The target was a DUF6869 domain-containing protein from Piscinibacter sp.

Target sequence: MKYHERLEQAGDLTGSTNVADEYLWAIERLDDVVTKYPEDGWRLVMELFMLARSDYQLACLASGALEDLLARHGRDLIDRVEQTASMNARFRETLAAVWQNAIADDVWASIKRVVGSPGAA

Starting nanobody, numbered sequentially along the chain: QVQLVESGGGLVQAGGSLRLSCAASGYTSSIVTIGWFRQAPGKEREGVAAMPFFNGKTLYADSVKGRFTISRDKGKNTVYLQMDSLKPEDTATYYCAALTVLEGGRPYNHWGQGTQVTVSS

This is the structural model for those sequences.
Amino acid sequence: MKYHERLEQAGDLTGSTNVADEYLWAIERLDDVVTKYPEDGWRLVMELFMLARSDYQLACLASGALEDLLARHGRDLIDRVEQTASMNARFRETLAAVWQNAIADDVWASIKRVVGSPGAA
Amino acid sequence: QVQLVESGGGLVQAGGSLRLSCAASGYTSSIVTIGWFRQAPGKEREGVAAMPFFNGKTLYADSVKGRFTISRDKGKNTVYLQMDSLKPEDTATYYCAALTVLEGGRPYNHWGQGTQVTVSS
């Protein structure tokens, strides 16, 4: 499935592309997925990460679906988070914008360690 | 630029309540999320509650769930933290914070000056 079709589907569900950024709407559309389905949630968050065209969009992804995914399923996903951050500086910067809030302390400690790392993997 | 001004801190007995306010001004369209952190002496600053501007969902640290409520005035850039059932462990300097992205810039946290909350036993 093409990423463009996913963005169009997200926009169609709101019925409005003139009021809100399609990217931001797509983040909101992921809410149920990241809550219920960690594997699909991770995959879709990573697809939005790759589609982002601005730092603002990445910060919205970080504070929205990415933070929520980590709060709910961080223990299941932290190894993939660490691996991706070791290979992708842009993802590491995005992760740096995440706030702890409901993220478990052990997951948060790993996130801080990865964000502060100079890129060792 | 974004400016954040906190108010509402003070001394309260355990079991009491306080309401903190954060007035945001300036380039508020650059705000991705706004919320509250706290720092007790000798401890790391920790996130308490957050409300992303683009969707308005509330997020809380586990230690404050059910006792604290973050809210925002409709049409205004004032965010509140209602703190009920306060405990001595809630004693800290409370900071309003905004994750911001200026055009062409990287995401960063903008911090208020802090307001002291002291909960006596």

Every structure and binding outcome here was predicted by computation, and none was measured.

## Design 1: V101->I

The CDR3 replacement V101->I ranked worse than the starting nanobody, which remained the reference. Valine had rested against target D55 and Y56. Isoleucine kept D55 but traded Y56 for A59, while binder P107 lost its contact with target A59. The extra carbon may have crowded a patch that valine already filled.

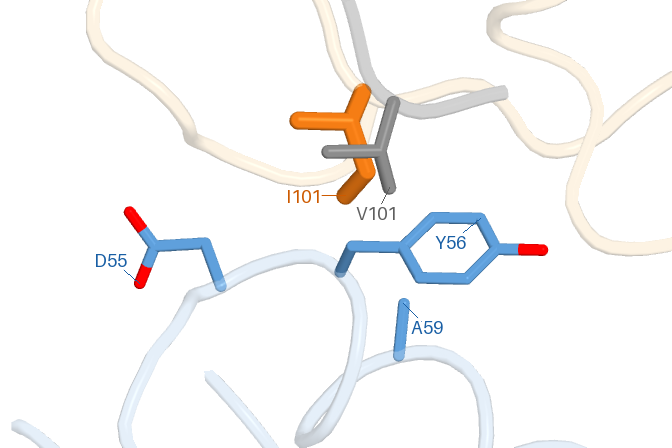
V101->I is shown with target D55, Y56 and A59, the old side chain in gray, the new in orange and target residues in blue. In every panel, a dashed line is a polar contact in that particular model; the text follows the consensus of the predictions, so the two can differ.

## Design 2: S29->G and G35->Y

Together, S29->G and G35->Y in CDR1 ranked far worse. Binder S29 had only grazed target Y56, as binder G35 had target W99. The variant could not be placed reliably on the target. Tyrosine may have needed more room than there was beside the tryptophan, but the replacements were not separated.

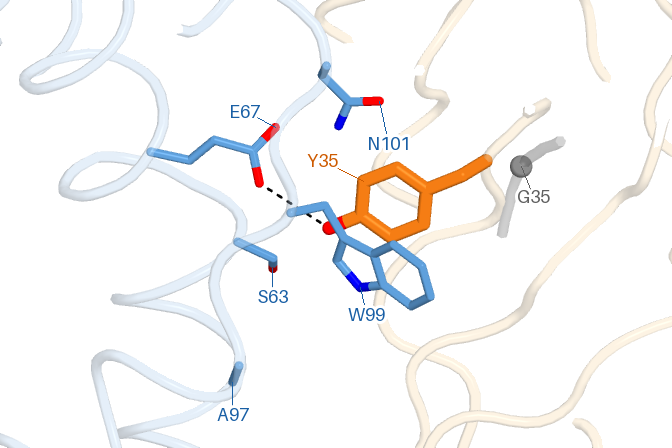
G35->Y is shown with target S63, E67, A97, W99 and N101.

## Design 3: A98->M and N109->V

The CDR3 pair A98->M and N109->V was predicted to destabilize the complex greatly. Binder A98 had been at the margin of target W99, while binder N109 lay against it and made a hydrogen bond. No dependable binding mode emerged. A valine side chain cannot make that bond, though methionine's bulk could also have mattered.

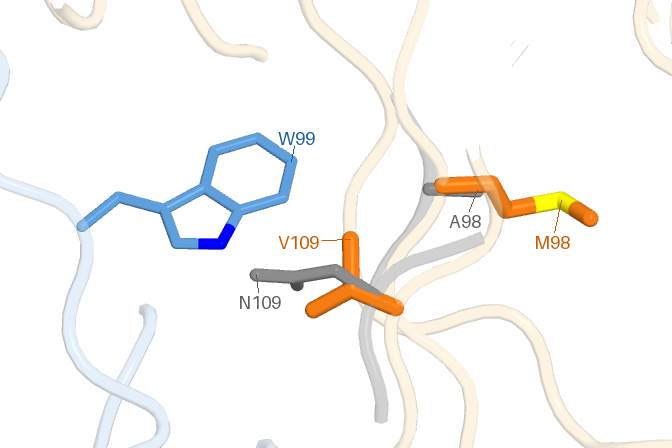
A98->M and N109->V are laid onto the earlier pose beside target W99.

## Design 4: G35->L

On its own, G35->L in CDR1 ranked far worse. Glycine had made only faint contact with target W99, and with leucine the binder's placement became uncertain. The absence of a side chain probably left space for that tryptophan or for the binder residues around it.

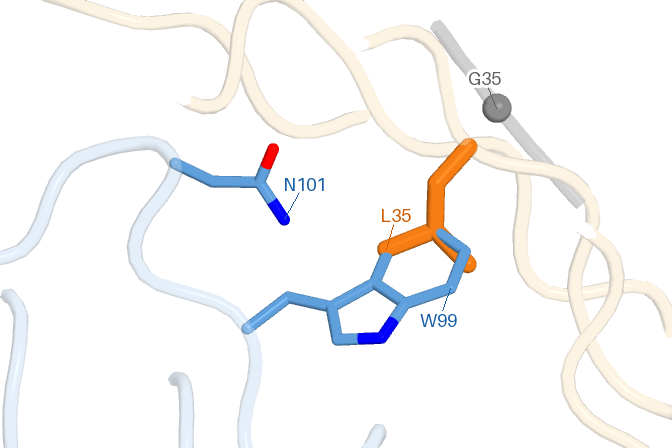
G35->L is laid onto the earlier pose near target W99 and N101.

## Design 5: L99->W

A large destabilization was predicted for L99->W in CDR3. The binder's leucine had nestled against target A97 and W99, whereas the variant had no trustworthy fit. Both side chains are hydrophobic, so the size and rigidity of the new ring system were the likelier problem.

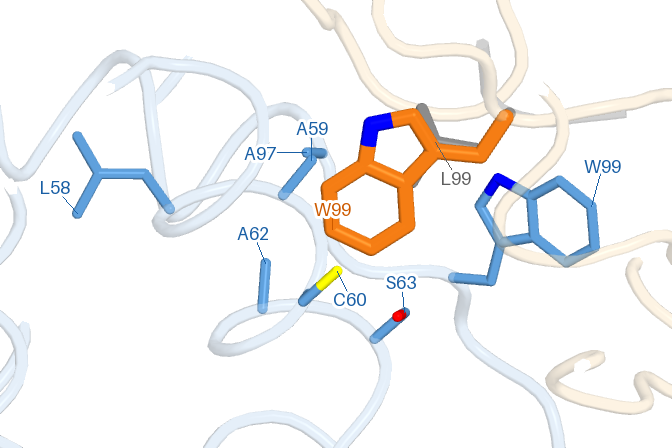
Binder L99->W is overlaid on the earlier pose among target residues including A59, S63, A97 and W99.

## Design 6: F54->M and P107->L

Combining F54->M in CDR2 with P107->L in CDR3 ranked far worse. Binder F54 had met target I27 and C60, and binder P107 had met target A59 and A97. The new complex was too uncertain to interpret. Losing either a flat aromatic surface or proline's restraint on the loop could have been responsible.

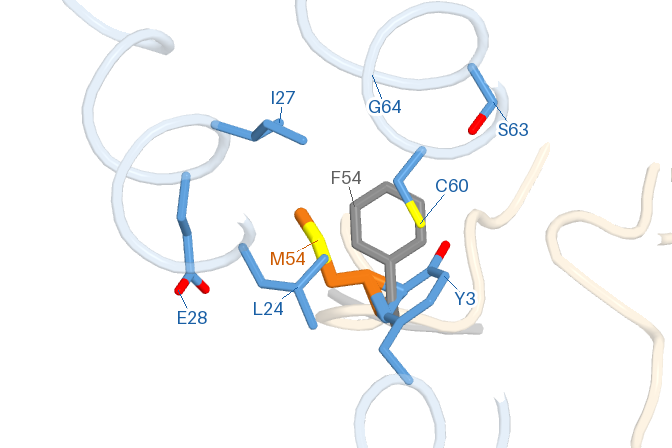
F54->M is shown among target residues including L24, I27, C60 and G64.

## Design 7: L99->I and P107->E

With L99->I and P107->E in CDR3, the design ranked far worse. Both original residues had touched target A97, with leucine also reaching target W99 and proline target A59. No clear arrangement replaced these contacts. Isoleucine branches closer to the backbone, and glutamate brings charge to a nonpolar patch, so either might have fitted poorly.

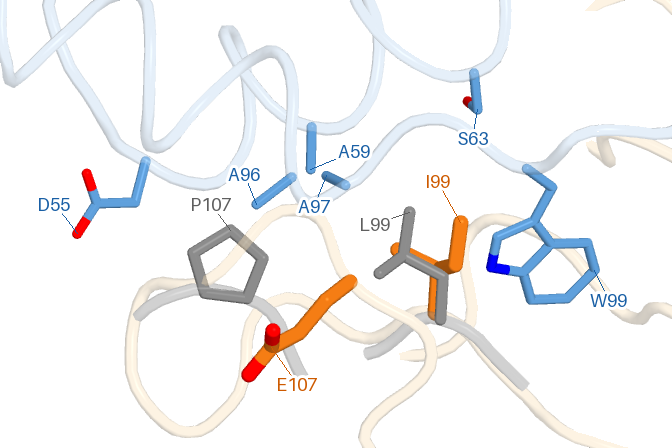
L99->I and P107->E are laid onto the earlier pose near target residues including A59, A96, A97 and W99.

## Design 8: L99->Q

The single CDR3 replacement L99->Q was predicted to destabilize the complex severely. Leucine had offered a nonpolar surface to target A97 and W99, and the glutamine variant could not be positioned with confidence. Since glutamine is similar in size but polar, this site probably needed hydrophobic character as well as a suitable shape.

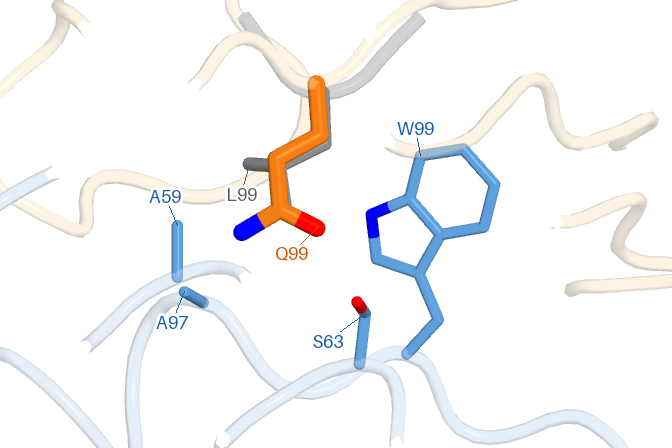
L99->Q is overlaid on the earlier pose with target A59, S63, A97 and W99.

## Design 9: L59->F

In CDR2, L59->F ranked better and became the new reference. Leucine had contacted only target N101. Phenylalanine kept that contact and extended to target G64, E67 and D68. Its broader ring probably helped by covering more of this helix, since even acidic residues offer carbon atoms for packing.

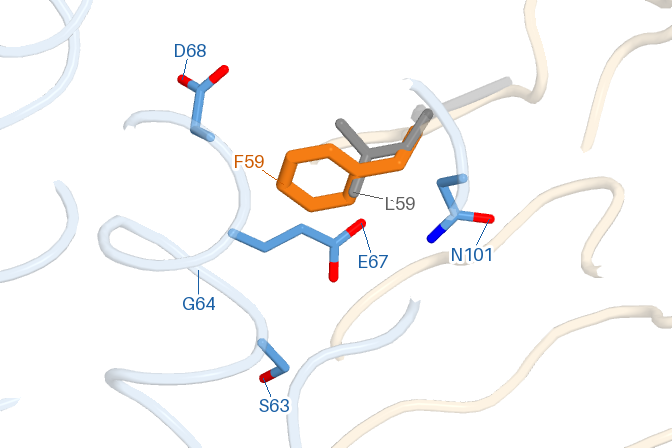
L59->F is shown with target S63, G64, E67, D68 and N101.

## Design 10: S30->G and P52->R

Adding S30->G in CDR1 and P52->R in CDR2 was predicted to stabilize the complex, and both joined F59 in the reference. Binder position 30 only brushed target Y56, before and after. Proline had scarcely reached target S63, but arginine lay along S63 and G64, hydrogen-bonded to the S63 backbone and formed salt bridges with target E67 and D68.

Elsewhere, binder P107 gained contact with target A97, while binder T33 lost target S63 and binder F54 lost target L24 and I27. Pairing a positive charge with the acidic patch was a plausible source of the gain, although the arginine was never tested alone.

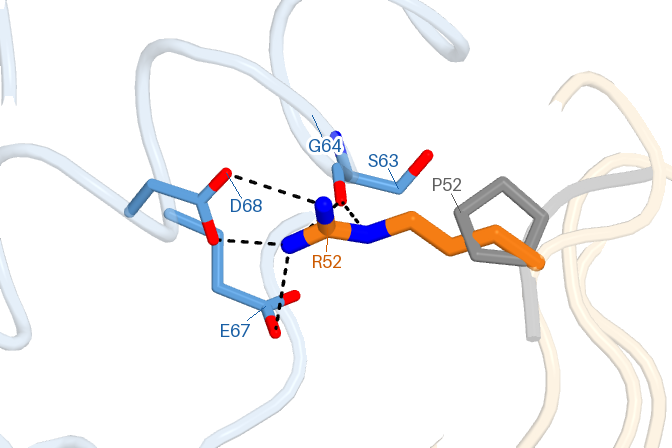
P52->R is shown with target S63, G64, E67 and D68.

## Design 11: G35->F

Against the updated reference, G35->F in CDR1 ranked far worse. Glycine had sat just within reach of target W99, and phenylalanine left the binding mode unresolved. As with leucine and the design containing tyrosine, a lack of room was the simplest inference.

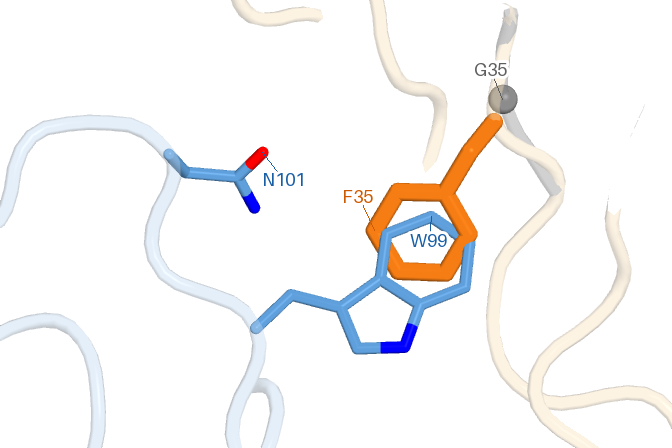
G35->F is laid onto the earlier pose beside target W99 and N101.

## Design 12: T33->Y

The CDR1 replacement T33->Y ranked better and was carried into the reference. Threonine had leaned on target W99. Tyrosine retained that contact, added target S63 and E67, and hydrogen-bonded to the S63 backbone, E67 and N101. A ring tipped with a hydroxyl seemed well suited to this border between aromatic and polar surfaces.

Binder F54, A97 and V101 also gained contacts with target I27, W99 and A59, respectively. Binder V32, P107 and N109 lost their packing against target C60, A59 and W99, in that order.

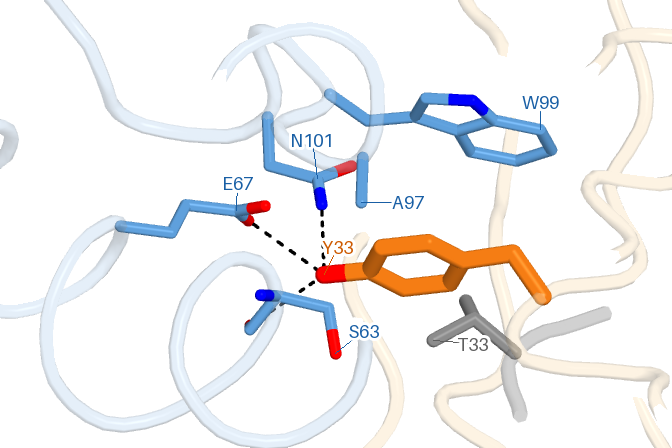
T33->Y is shown with target S63, E67, A97, W99 and N101.

## Design 13: I34->F

Also in CDR1, I34->F was predicted to destabilize the complex and was dropped. Isoleucine and phenylalanine alike made only marginal contact with target W99, so the contacts did not explain the result.

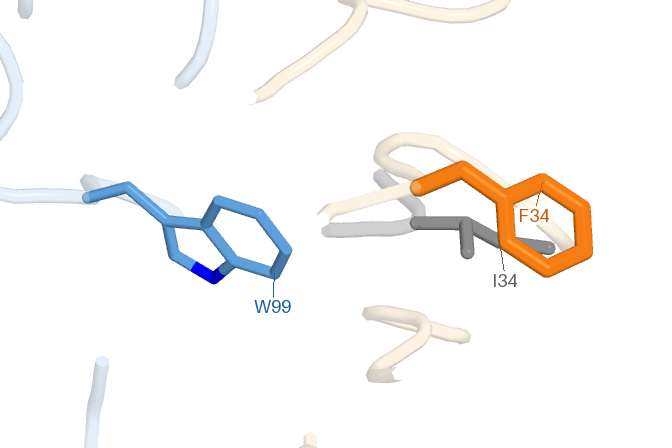
I34->F is shown with target W99.

## Design 14: F59->L and E103->R

The combination of F59->L in CDR2 and E103->R in CDR3 ranked far worse. Binder F59 had by now rested only on target N101, which leucine hardly reached. Binder E103 had lain against target S54 and D55 and hydrogen-bonded to the backbone of D55 and Y56, despite D55's like charge. Arginine held no consistent contact.

Binder G104 also lost its backbone hydrogen bond to target D55, and binder A97 and V101 lost target W99 and A59, respectively, though binder V32 regained target C60. Glutamate's hydrogen bonds may have outweighed the repulsion, but this design also undid an earlier favorable replacement, so the cause stayed open.

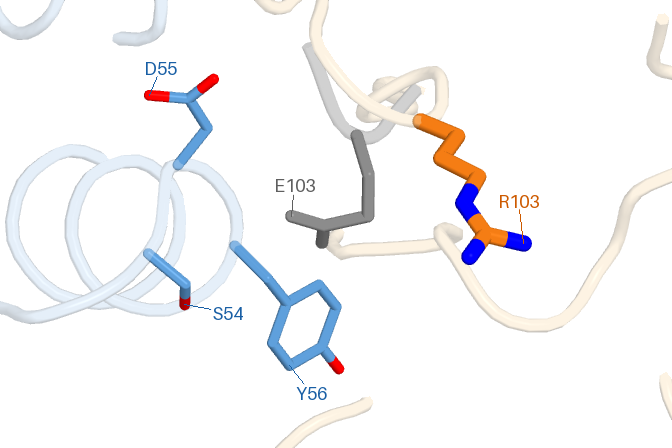
E103->R is shown with target S54, D55 and Y56.

## Design 15: G35->L and R106->E

Pairing G35->L in CDR1 with R106->E in CDR3 was predicted to destabilize the complex sharply. Binder G35 had bordered target W99, and binder R106 had formed a salt bridge with target E93. No reliable complex was obtained. Reversing the charge could have caused repulsion, but G35->L alone had already ranked far worse, leaving the cost of R106->E unknown.

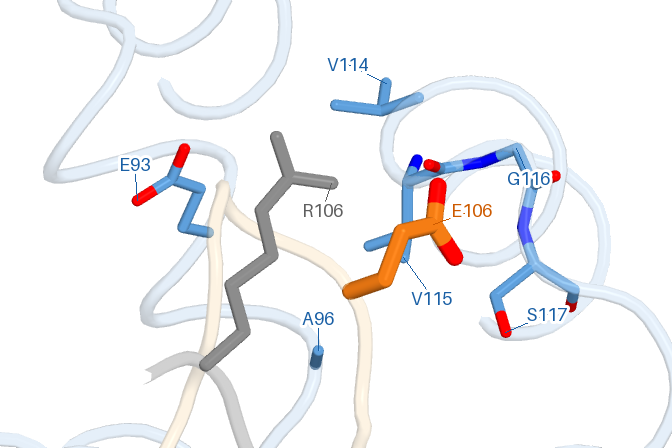
R106->E is overlaid on the earlier pose near target residues including E93 and A96.

## Design 16: N55->Y

In CDR2, N55->Y ranked far worse. Asparagine had touched target E28 and hydrogen-bonded to it, whereas tyrosine kept the contact without the bond. Neighboring binder F54 lost target I27 and G64. These losses apparently outweighed a contact gained between binder V32 and target C60 and a salt bridge between binder K57 and target D31.

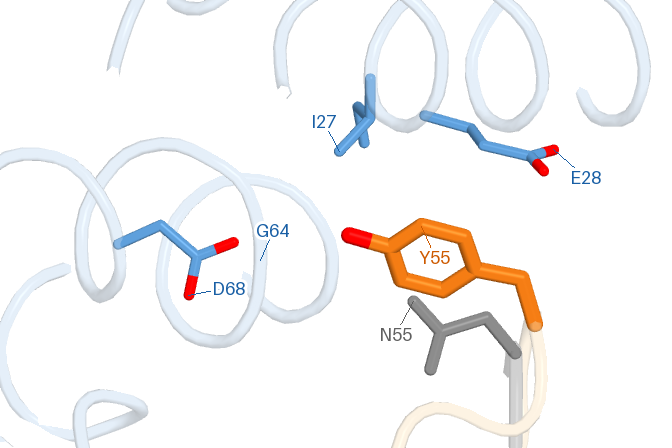
N55->Y is shown with target I27, E28, G64 and D68.

## The resulting nanobody

Design 12 was the best overall. It carried S30->G, T33->Y, P52->R and L59->F, ranked far better than the start and had a confidently predicted interface.

Final sequence: QVQLVESGGGLVQAGGSLRLSCAASGYTSGIVYIGWFRQAPGKEREGVAAMRFFNGKTFYADSVKGRFTISRDKGKNTVYLQMDSLKPEDTATYYCAALTVLEGGRPYNHWGQGTQVTVSS

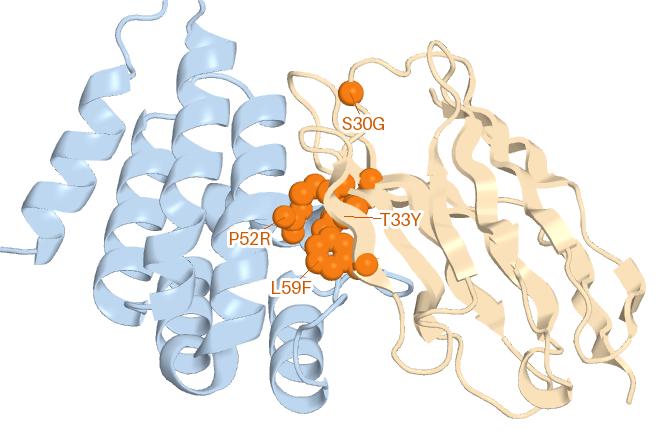
The whole complex is shown with the target in pale blue, the binder in pale orange and side chains differing from the start as orange spheres.

The predictions favored a binder that surrounded target W99 with Y33, F37, A50, A97 and L99 and hydrogen-bonded to it through N109. Glycine was preferred at binder position 35 and leucine at 99. Along target S63 to D68 and near N101, they favored a hydrogen-bonding aromatic at binder position 33, phenylalanine at 59 and, probably, a long positive side chain at 52.

Around this center, the best design kept nonpolar binder residues F54, V101 and P107, a small hydrogen-bonding N55 facing target E28, E103 bonded to the target backbone and R106 paired with target E93. Positions 54, 103, 106, 107 and 109 were changed only in pairs, so their individual importance was less certain. The predictions argued against bulk at binder position 35, an oversized or polar residue at 99, and the larger side chains tried at 34, 55 and 101.